A minibinder against a Paraburkholderia cupin

The starting design is a helical, 91-residue minibinder that lies across strands and loops of its target, a cupin type-2 domain-containing protein from Paraburkholderia. All structures and outcomes here are computed predictions, untested by experiment.

Target: MRKPIHRKLEVTTDHWALISGRSPTDALSFPSERLQVIFNHTSTPWQDAVAHAHRESDEIYIVLEGKMVIAVDSELFHVAANEVLCVPSGTVHQLMRVEVPHRSLVLRSPSVSDKIEEAPSESVTIARSA

Starting design: MDYLKRVVARLKRKAGPEFRRKFSFVQRFLDLFEENGLAETPAGKEFVDDLELLFEILEDHPLSEEDIEEAFEEFLELVEMYGFEELLRLQ

Predicted complex (target, then binder):
């Protein structure tokens, strides 16, 4: 059963909160199969482990403070405070880094487990060794 | 199930020695879960989806040892919620 929630976007730095989506706990989250919303607050570097796409869900990055650098296919997007990046389902992307202090919301719709991982990129490995 | 096992394996490799036991426990649970055909049931598929989201979120964000402990407790809560507690005893 769903009830309205109203809360501040506050978490200890280097943490995250599941605002809405699928969760086994009933505390403060808004259960939704339609929308996953995650709030991030970080002070250390952070990146995705592998490039991936979402088979069904669209993903939206909203930056409140700091910056995210996101690869979409082979193009880098620098998403600064008060900016948004919308990544359609089926589009390969990877969070490459954040500039801290960082606060963001990451939305996915629908709230499904649909991540399809790419094999680790050889170009990433080569660039690091160069 | 393949994706979930890959995420757990990556988390295990990243974890310090004291937390690797928790992920090894999860790996064995998932092996038993699949071996008993539970992954093919409607409840099992929904349980796997919830676990995938749980461990995916844990891997996709900056981590602390507190996050690992909370995620393991949530894993155990999911096992109970879906009624799969008997597999915990088989380990």
């Amino acid at each position: 059963m769903r009830k309205p929630i109203h809360r501040k976007l506050e978490v200890t730095t280097d943490h995250w909160a599941l605002i809405s989506g699928r969760s086994p706990t009933d505390a403060l989250s808004f259960p939704s199969e339609r929308l996953q919303v995650i709030f991030n607050h970080t002070s250390t570097p952070w990146q995705d482990a592998v490039a991936h796409a979402h088979r069904e869900s669209d993903e939206i990055y909203i930056v409140l403070e700091g910056k995210m650098v996101i690869a979409v296919d082979s193009e880098l997007f620098h998403v600064a405070a008060n900016e948004v990046l919308c990544v359609p389902s089926g589009t390969v992307h990877q969070l490459m880094r954040v500039e801290v202090p960082h606060r963001s919301l990451v939305l996915r719709s629908p709230s499904v487990s649909d991540k399809i991982e790419e094999a680790p990129s050889e170009s990433v490995t080569i660039a690091r060794s160069a | 199930m393949d994706y979930l096992k890959r995420v757990v394996a990556r988390l295990k490799r990243k974890a310090g020695p004291e937390f690797r036991r928790k992920f090894s426990f999860v790996q064995r649970f998932l092996d038993l879960f699949e071996e008993n055909g539970l992954a093919e049931t409607p409840a099992g598929k929904e349980f796997v989806d919830d676990l995938e989201l749980l461990f995916e979120i844990l891997e996709d964000h900056p981590l602390s040892e507190e996050d690992i402990e909370e995620a393991f407790e949530e894993f155990l809560e999911l096992v109970e919620m879906y009624g799969f507690e008997e597999l915990l005893r088989l380990q």

Binder helix 1 offers Arg6 and Arg10 to target Glu117, while helix 3 runs past target Arg22, Ser113 and Lys115. The following loop settles against target Trp16, Ile38, Asn40 and Trp46, and helix 4 reaches target His15 and Pro24. Each trial edits the parent sequence, meaning the best binder so far.

1. H61N+E74Q. Binder His61 lies against target Trp16, Ile38 and Trp46 and hydrogen-bonds to Asn40; binder Glu74 grazes target Thr25. Compared with the parent sequence, the pair is predicted to preserve affinity, and it is not kept. Asn61 holds target Trp16 and Asn40, and Gln74 rests on target Thr25, so the histidine ring appears dispensable.

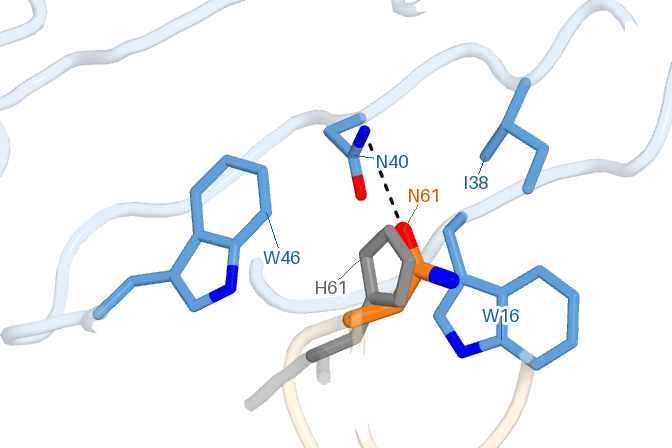
H61N, with the old side chain gray, the new one orange, and target Trp16, Ile38, Asn40 and Trp46 blue. Dashes in these pictures mark polar contacts in a single prediction; some don't hold up in repeat predictions, and the text doesn't count them.

2. H61N+S64F+D67E. Alongside the same His61 edit, these replace binder Ser64, which has no steady partner, and Asp67, which hydrogen-bonds to target His15. This binder is predicted to bind more tightly and becomes the parent sequence. Phe64 covers target Asp14, His15, Trp16 and Thr42, while Glu67 keeps the His15 bond and reaches the backbone of target Trp16. Added burial and a longer acid plausibly help, though neither is isolated.

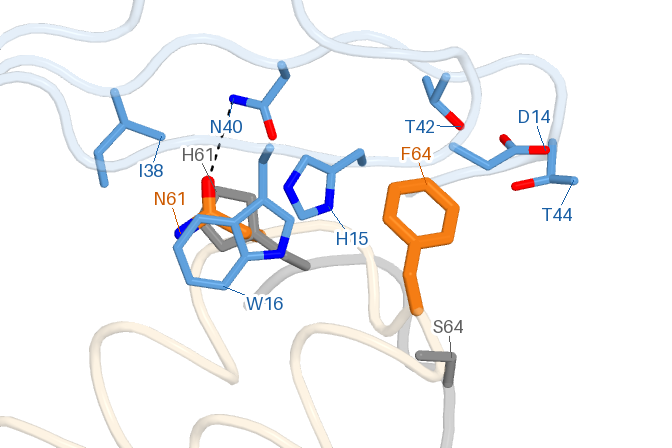
H61N and S64F beside target Asp14, His15, Trp16, Asn40 and Thr42.

3. R10G+E56D. Binder Arg10 pairs with target Glu117; binder Glu56 pairs with target Arg108 and contacts Ser113 and Lys115. With these edits in place, predicted binding is weaker, and they are dropped. Gly10 has no steady contact, and Asp56 keeps only a hydrogen bond to target Ser113. The lost salt bridges are likely costs, and glycine may also loosen helix 1.

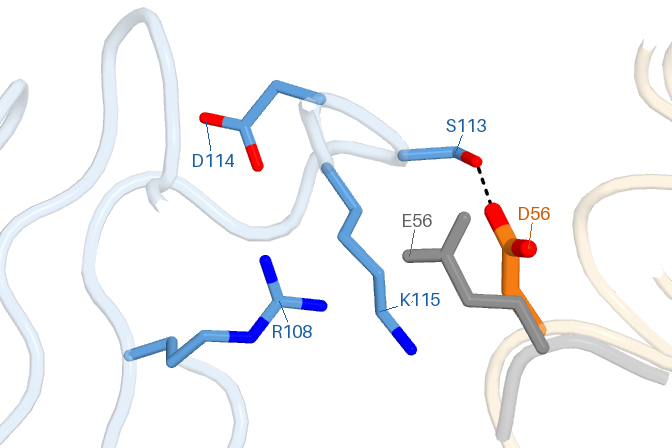
E56D near target Arg108, Ser113 and Lys115.

4. P62K+F64Y+E67L. Binder Pro62 leans on target Trp46, Phe64 covers the patch around target His15, and Glu67 bonds to target His15 and Trp16. The complex is predicted to form less readily, so the parent sequence stays. Lys62 adds hydrogen bonds to target Thr44 and Pro45, and Tyr64 to target Thr42. Leu67 keeps contact but cannot make the glutamate's hydrogen bonds, a loss that may outweigh those gains.

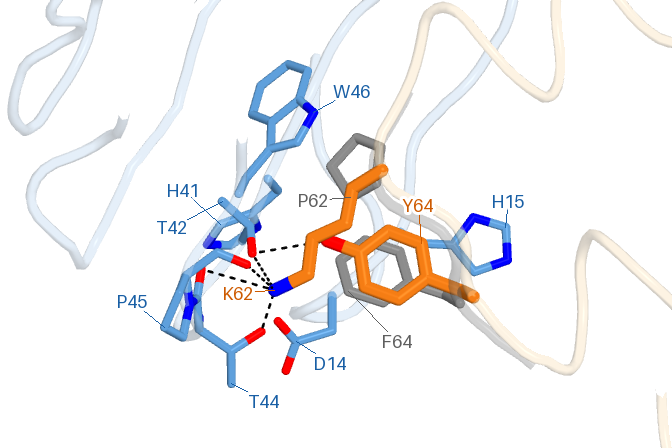
F64Y and P62K with target His15, Thr42, Thr44, Pro45 and Trp46.

5. N61Y+P62V. Binder Asn61 touches target Trp16 and Ile38 and bonds to Asn40; the backbone of binder Pro62 bonds to target Trp16. Predicted binding stays put, and the edits are not kept. Tyr61 trades its hydrogen bond for broader contact that includes target Trp46, while Val62 preserves the backbone bond. Packing may compensate for the lost polar contact.

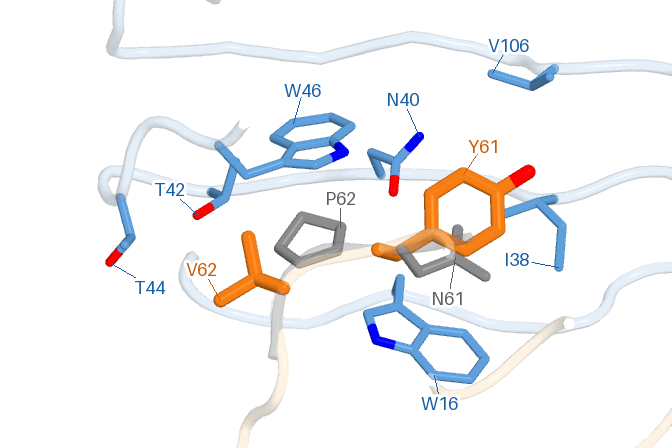
N61Y and P62V among target Trp16, Ile38, Asn40, Thr44 and Trp46.

6. L54V+L58K. These binder leucines only brush target Pro24 and Trp16, respectively. The predicted call is greatly reduced binding, and both edits are dropped. Val54 and Lys58 meet those partners more fully, but the binder shifts and its Phe64 leaves target Trp16. A charge beside that aromatic ring may be disruptive, or the leucines may support the binder's fold.

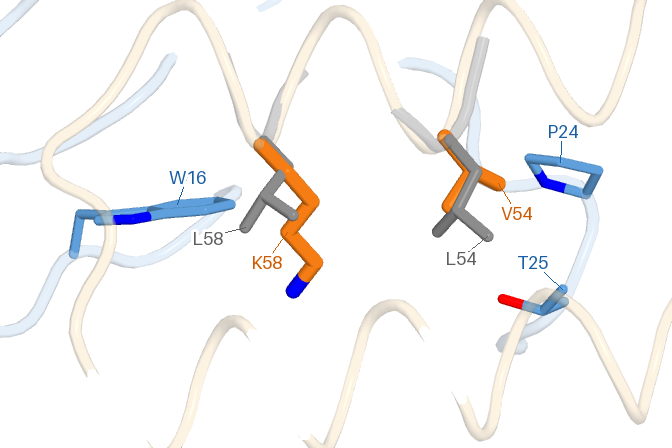
L54V and L58K near target Trp16, Pro24 and Thr25.

7. D50F+N61W+E77Y. Binder Asp50 touches target Pro24, Asn61 bonds to target Asn40, and Glu77 touches target Thr25. Compared with the parent sequence, the set is predicted to reduce affinity and is discarded. Phe50 meets target Arg22, Tyr77 spans target Pro24 and Thr25, and Trp61 reaches target Trp46 and Val106 but loses the Asn40 bond. These rings may be too bulky together, though the contacts single out none.

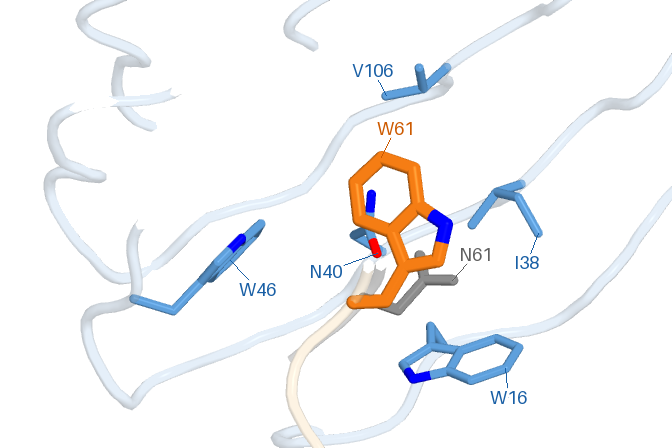
N61W among target Trp16, Ile38, Asn40, Trp46 and Val106.

8. E56N+E77K. Binder Glu56 bridges to target Arg108 and contacts Ser113 and Lys115; binder Glu77 rests on target Thr25. This binder is predicted to bind more tightly, and both edits carry forward. Asn56 gives up the bridge but stays against target Lys115, which now pairs with binder Glu59. Lys77 remains on target Thr25, joined by binder Met81. Reducing the negative charge of a very acidic face may be the benefit.

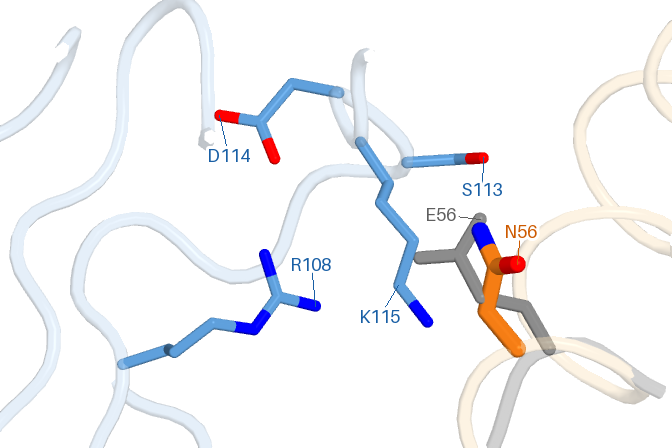
E56N near target Arg108, Ser113 and Lys115.

9. E66D+E67R. Both binder glutamates hydrogen-bond to target His15, and Glu67 also to the backbone of target Trp16. With these edits in place, modelled binding is far weaker, so the parent sequence stands. Asp66 loses steady contact, and Arg67 merely lies against target Trp16. This strand probably needs hydrogen-bond acceptors with enough reach.

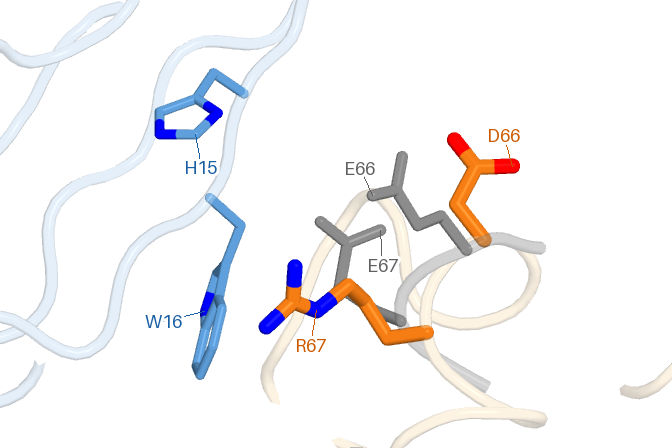
E67R and E66D beside target His15 and Trp16.

10. R10A+D49N. Binder Arg10 touches target Val50 and pairs with Glu117; binder Asp49 now has no steady partner. The complex is predicted to form much less readily, and the pair is dropped. Ala10 loses both partners, binder Tyr3 leaves target Glu117, and Asn49 only skims target Arg22. Since Asp49 made no steady contact, the missing arginine is the likelier cause.

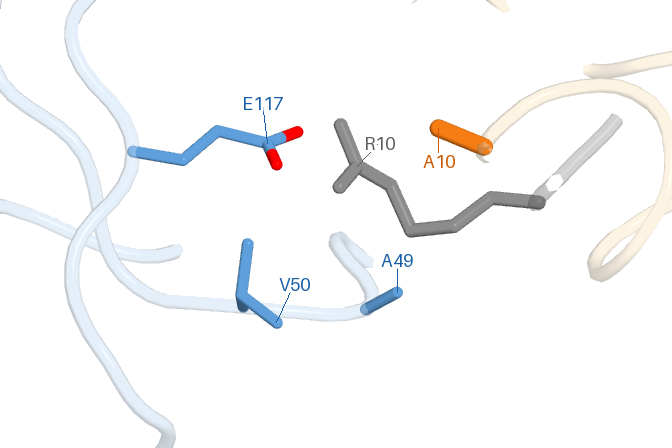
R10A near target Ala49, Val50 and Glu117.

11. N61H+E67N+K77E. Binder Asn61 bonds to target Asn40, Glu67 bonds to target His15 and Trp16, and Lys77 touches target Thr25. Predicted binding goes down sharply, and nothing is kept. All the new residues retain those partners, and His61 adds target Trp46, so the contacts do not readily explain the drop. Charge placement at binder positions 67 and 77 may matter.

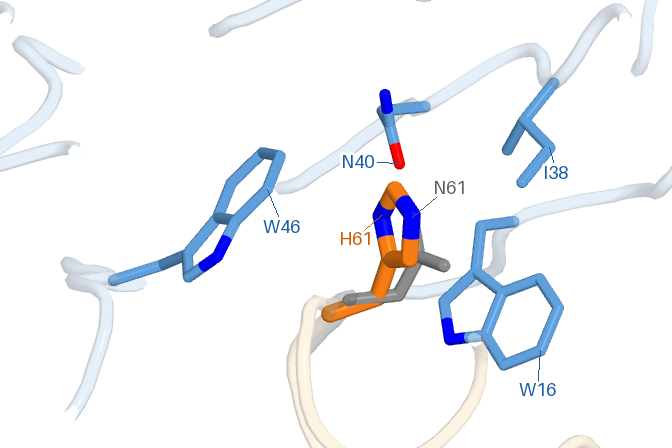
N61H among target Trp16, Ile38, Asn40 and Trp46.

12. R10Y+E66L. Binder Arg10 engages target Val50 and Glu117, and Glu66 bonds to target His15. The predicted call is a large loss of binding, leaving the parent sequence unchanged. Tyr10 lies on target Ala49 and Leu66 on target His15. Simple packing seems a poor substitute for the salt bridge and hydrogen bond.

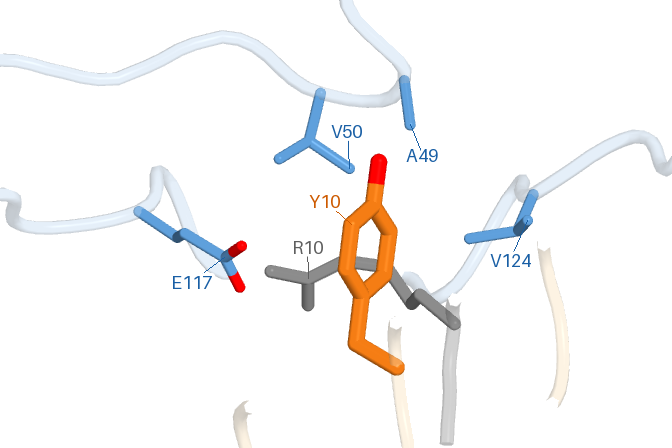
R10Y near target Ala49, Val50, Glu117 and Val124.

13. R10L+E59R+E67D. Binder Arg10 pairs with target Glu117, Glu59 pairs with target Lys115, and Glu67 bonds to target His15 and Trp16. Compared with the parent sequence, the set is predicted to reduce affinity greatly and is discarded. No reliable bound arrangement emerges, so new contacts cannot be read. Disturbing both ends of the interface is a plausible cause.

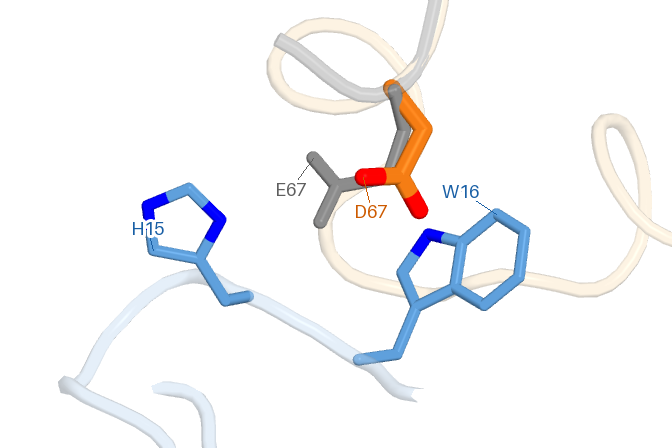
E67D, overlaid on the earlier design's pose, beside target His15 and Trp16.

14. Y3H+L54V. Binder Tyr3 rests against target Glu117, and Leu54 has no steady target contact. This binder is predicted to bind more tightly and becomes the parent sequence. His3 hydrogen-bonds to target Glu117 and touches Lys115, while binder Val54 stays off the target. That suggests histidine supplies the gain, and that Lys58 was the main problem in trial 6, although neither was tried alone.

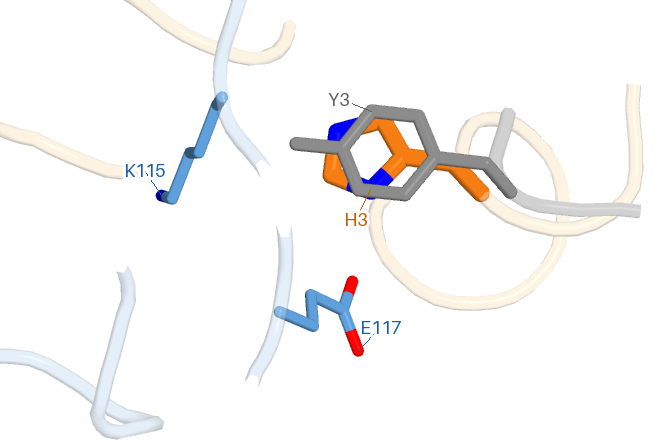
Y3H beside target Lys115 and Glu117.

15. E52Y+E67L. Binder Glu52 grazes target Ser113, and Glu67 bonds to target His15 and Trp16. With these edits in place, predicted binding is far weaker, and they are dropped. The binder cannot be placed with confidence. As in trial 4, leucine cannot supply the glutamate's hydrogen bonds, though Tyr52 may share the blame.

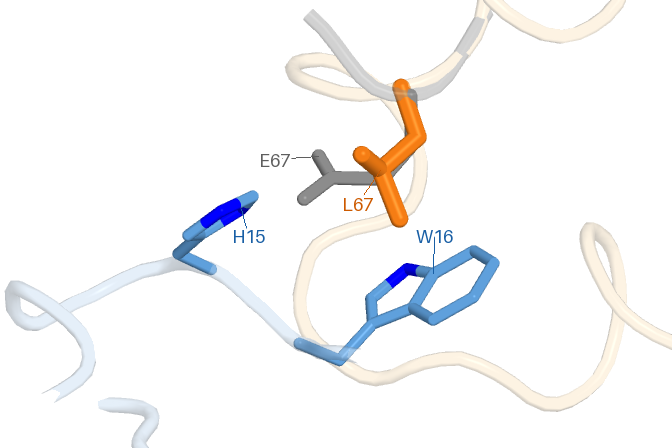
E67L, overlaid on the earlier design's pose, beside target His15 and Trp16.

16. E18K+L53M. Binder Glu18 has no steady target contact, while Leu53 sits among target Arg22, Pro24 and Ser113. The complex is predicted to form about as readily, so the parent sequence stays. Lys18 finds no partner, and Met53 exchanges target Pro24 for Val112, apparently an even trade between nonpolar contacts.

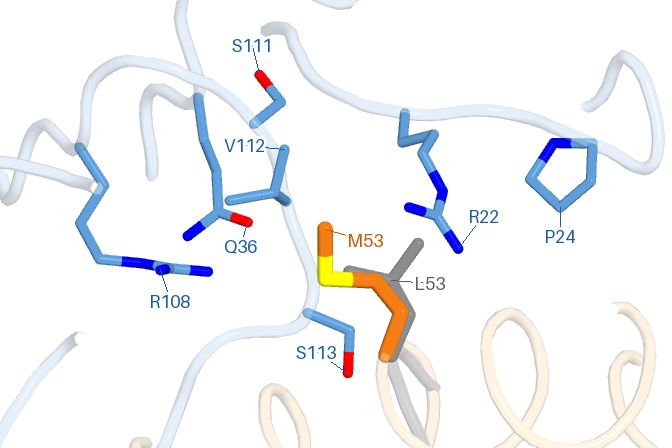
L53M among target Arg22, Pro24, Val112 and Ser113.

The best design comes from trial 14 and carries Y3H+L54V+E56N+H61N+S64F+D67E+E77K. It is predicted to bind far better than the starting design, with a confidently modelled interface.

Final design: MDHLKRVVARLKRKAGPEFRRKFSFVQRFLDLFEENGLAETPAGKEFVDDLELVFNILEDNPLFEEEIEEAFEEFLKLVEMYGFEELLRLQ

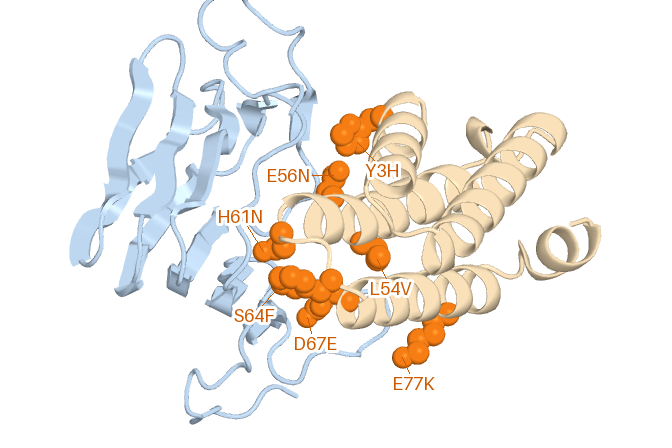
The final complex, with the target pale blue, the binder pale orange, and side chains that differ from the start as orange spheres.

The predictions favor a binder anchored at two places, although edits always came in groups and individual roles are inferred. At target His15 and Trp16, they favor glutamate at binder position 67, reaching both side chain and backbone, with phenylalanine at 64 covering the neighboring surface. At target Glu117, they favor arginine at binder position 10, accompanied by the unedited Arg6 and a hydrogen-bonding histidine at 3.

Between these anchors, binder position 61 accommodates asparagine, histidine or tyrosine, and 53 takes leucine or methionine. Binder Glu59 and Asp60 pair with target Lys115, while a neutral amide at binder position 56 together with lysine at 77 is preferred over acids there.

Above all, the predictions argue against replacing binder Arg10 or Glu67, since every trial that did so fared worse. They also caution against losing binder Glu66, placing lysine at 58, or adding several large aromatics at once simply to widen contact.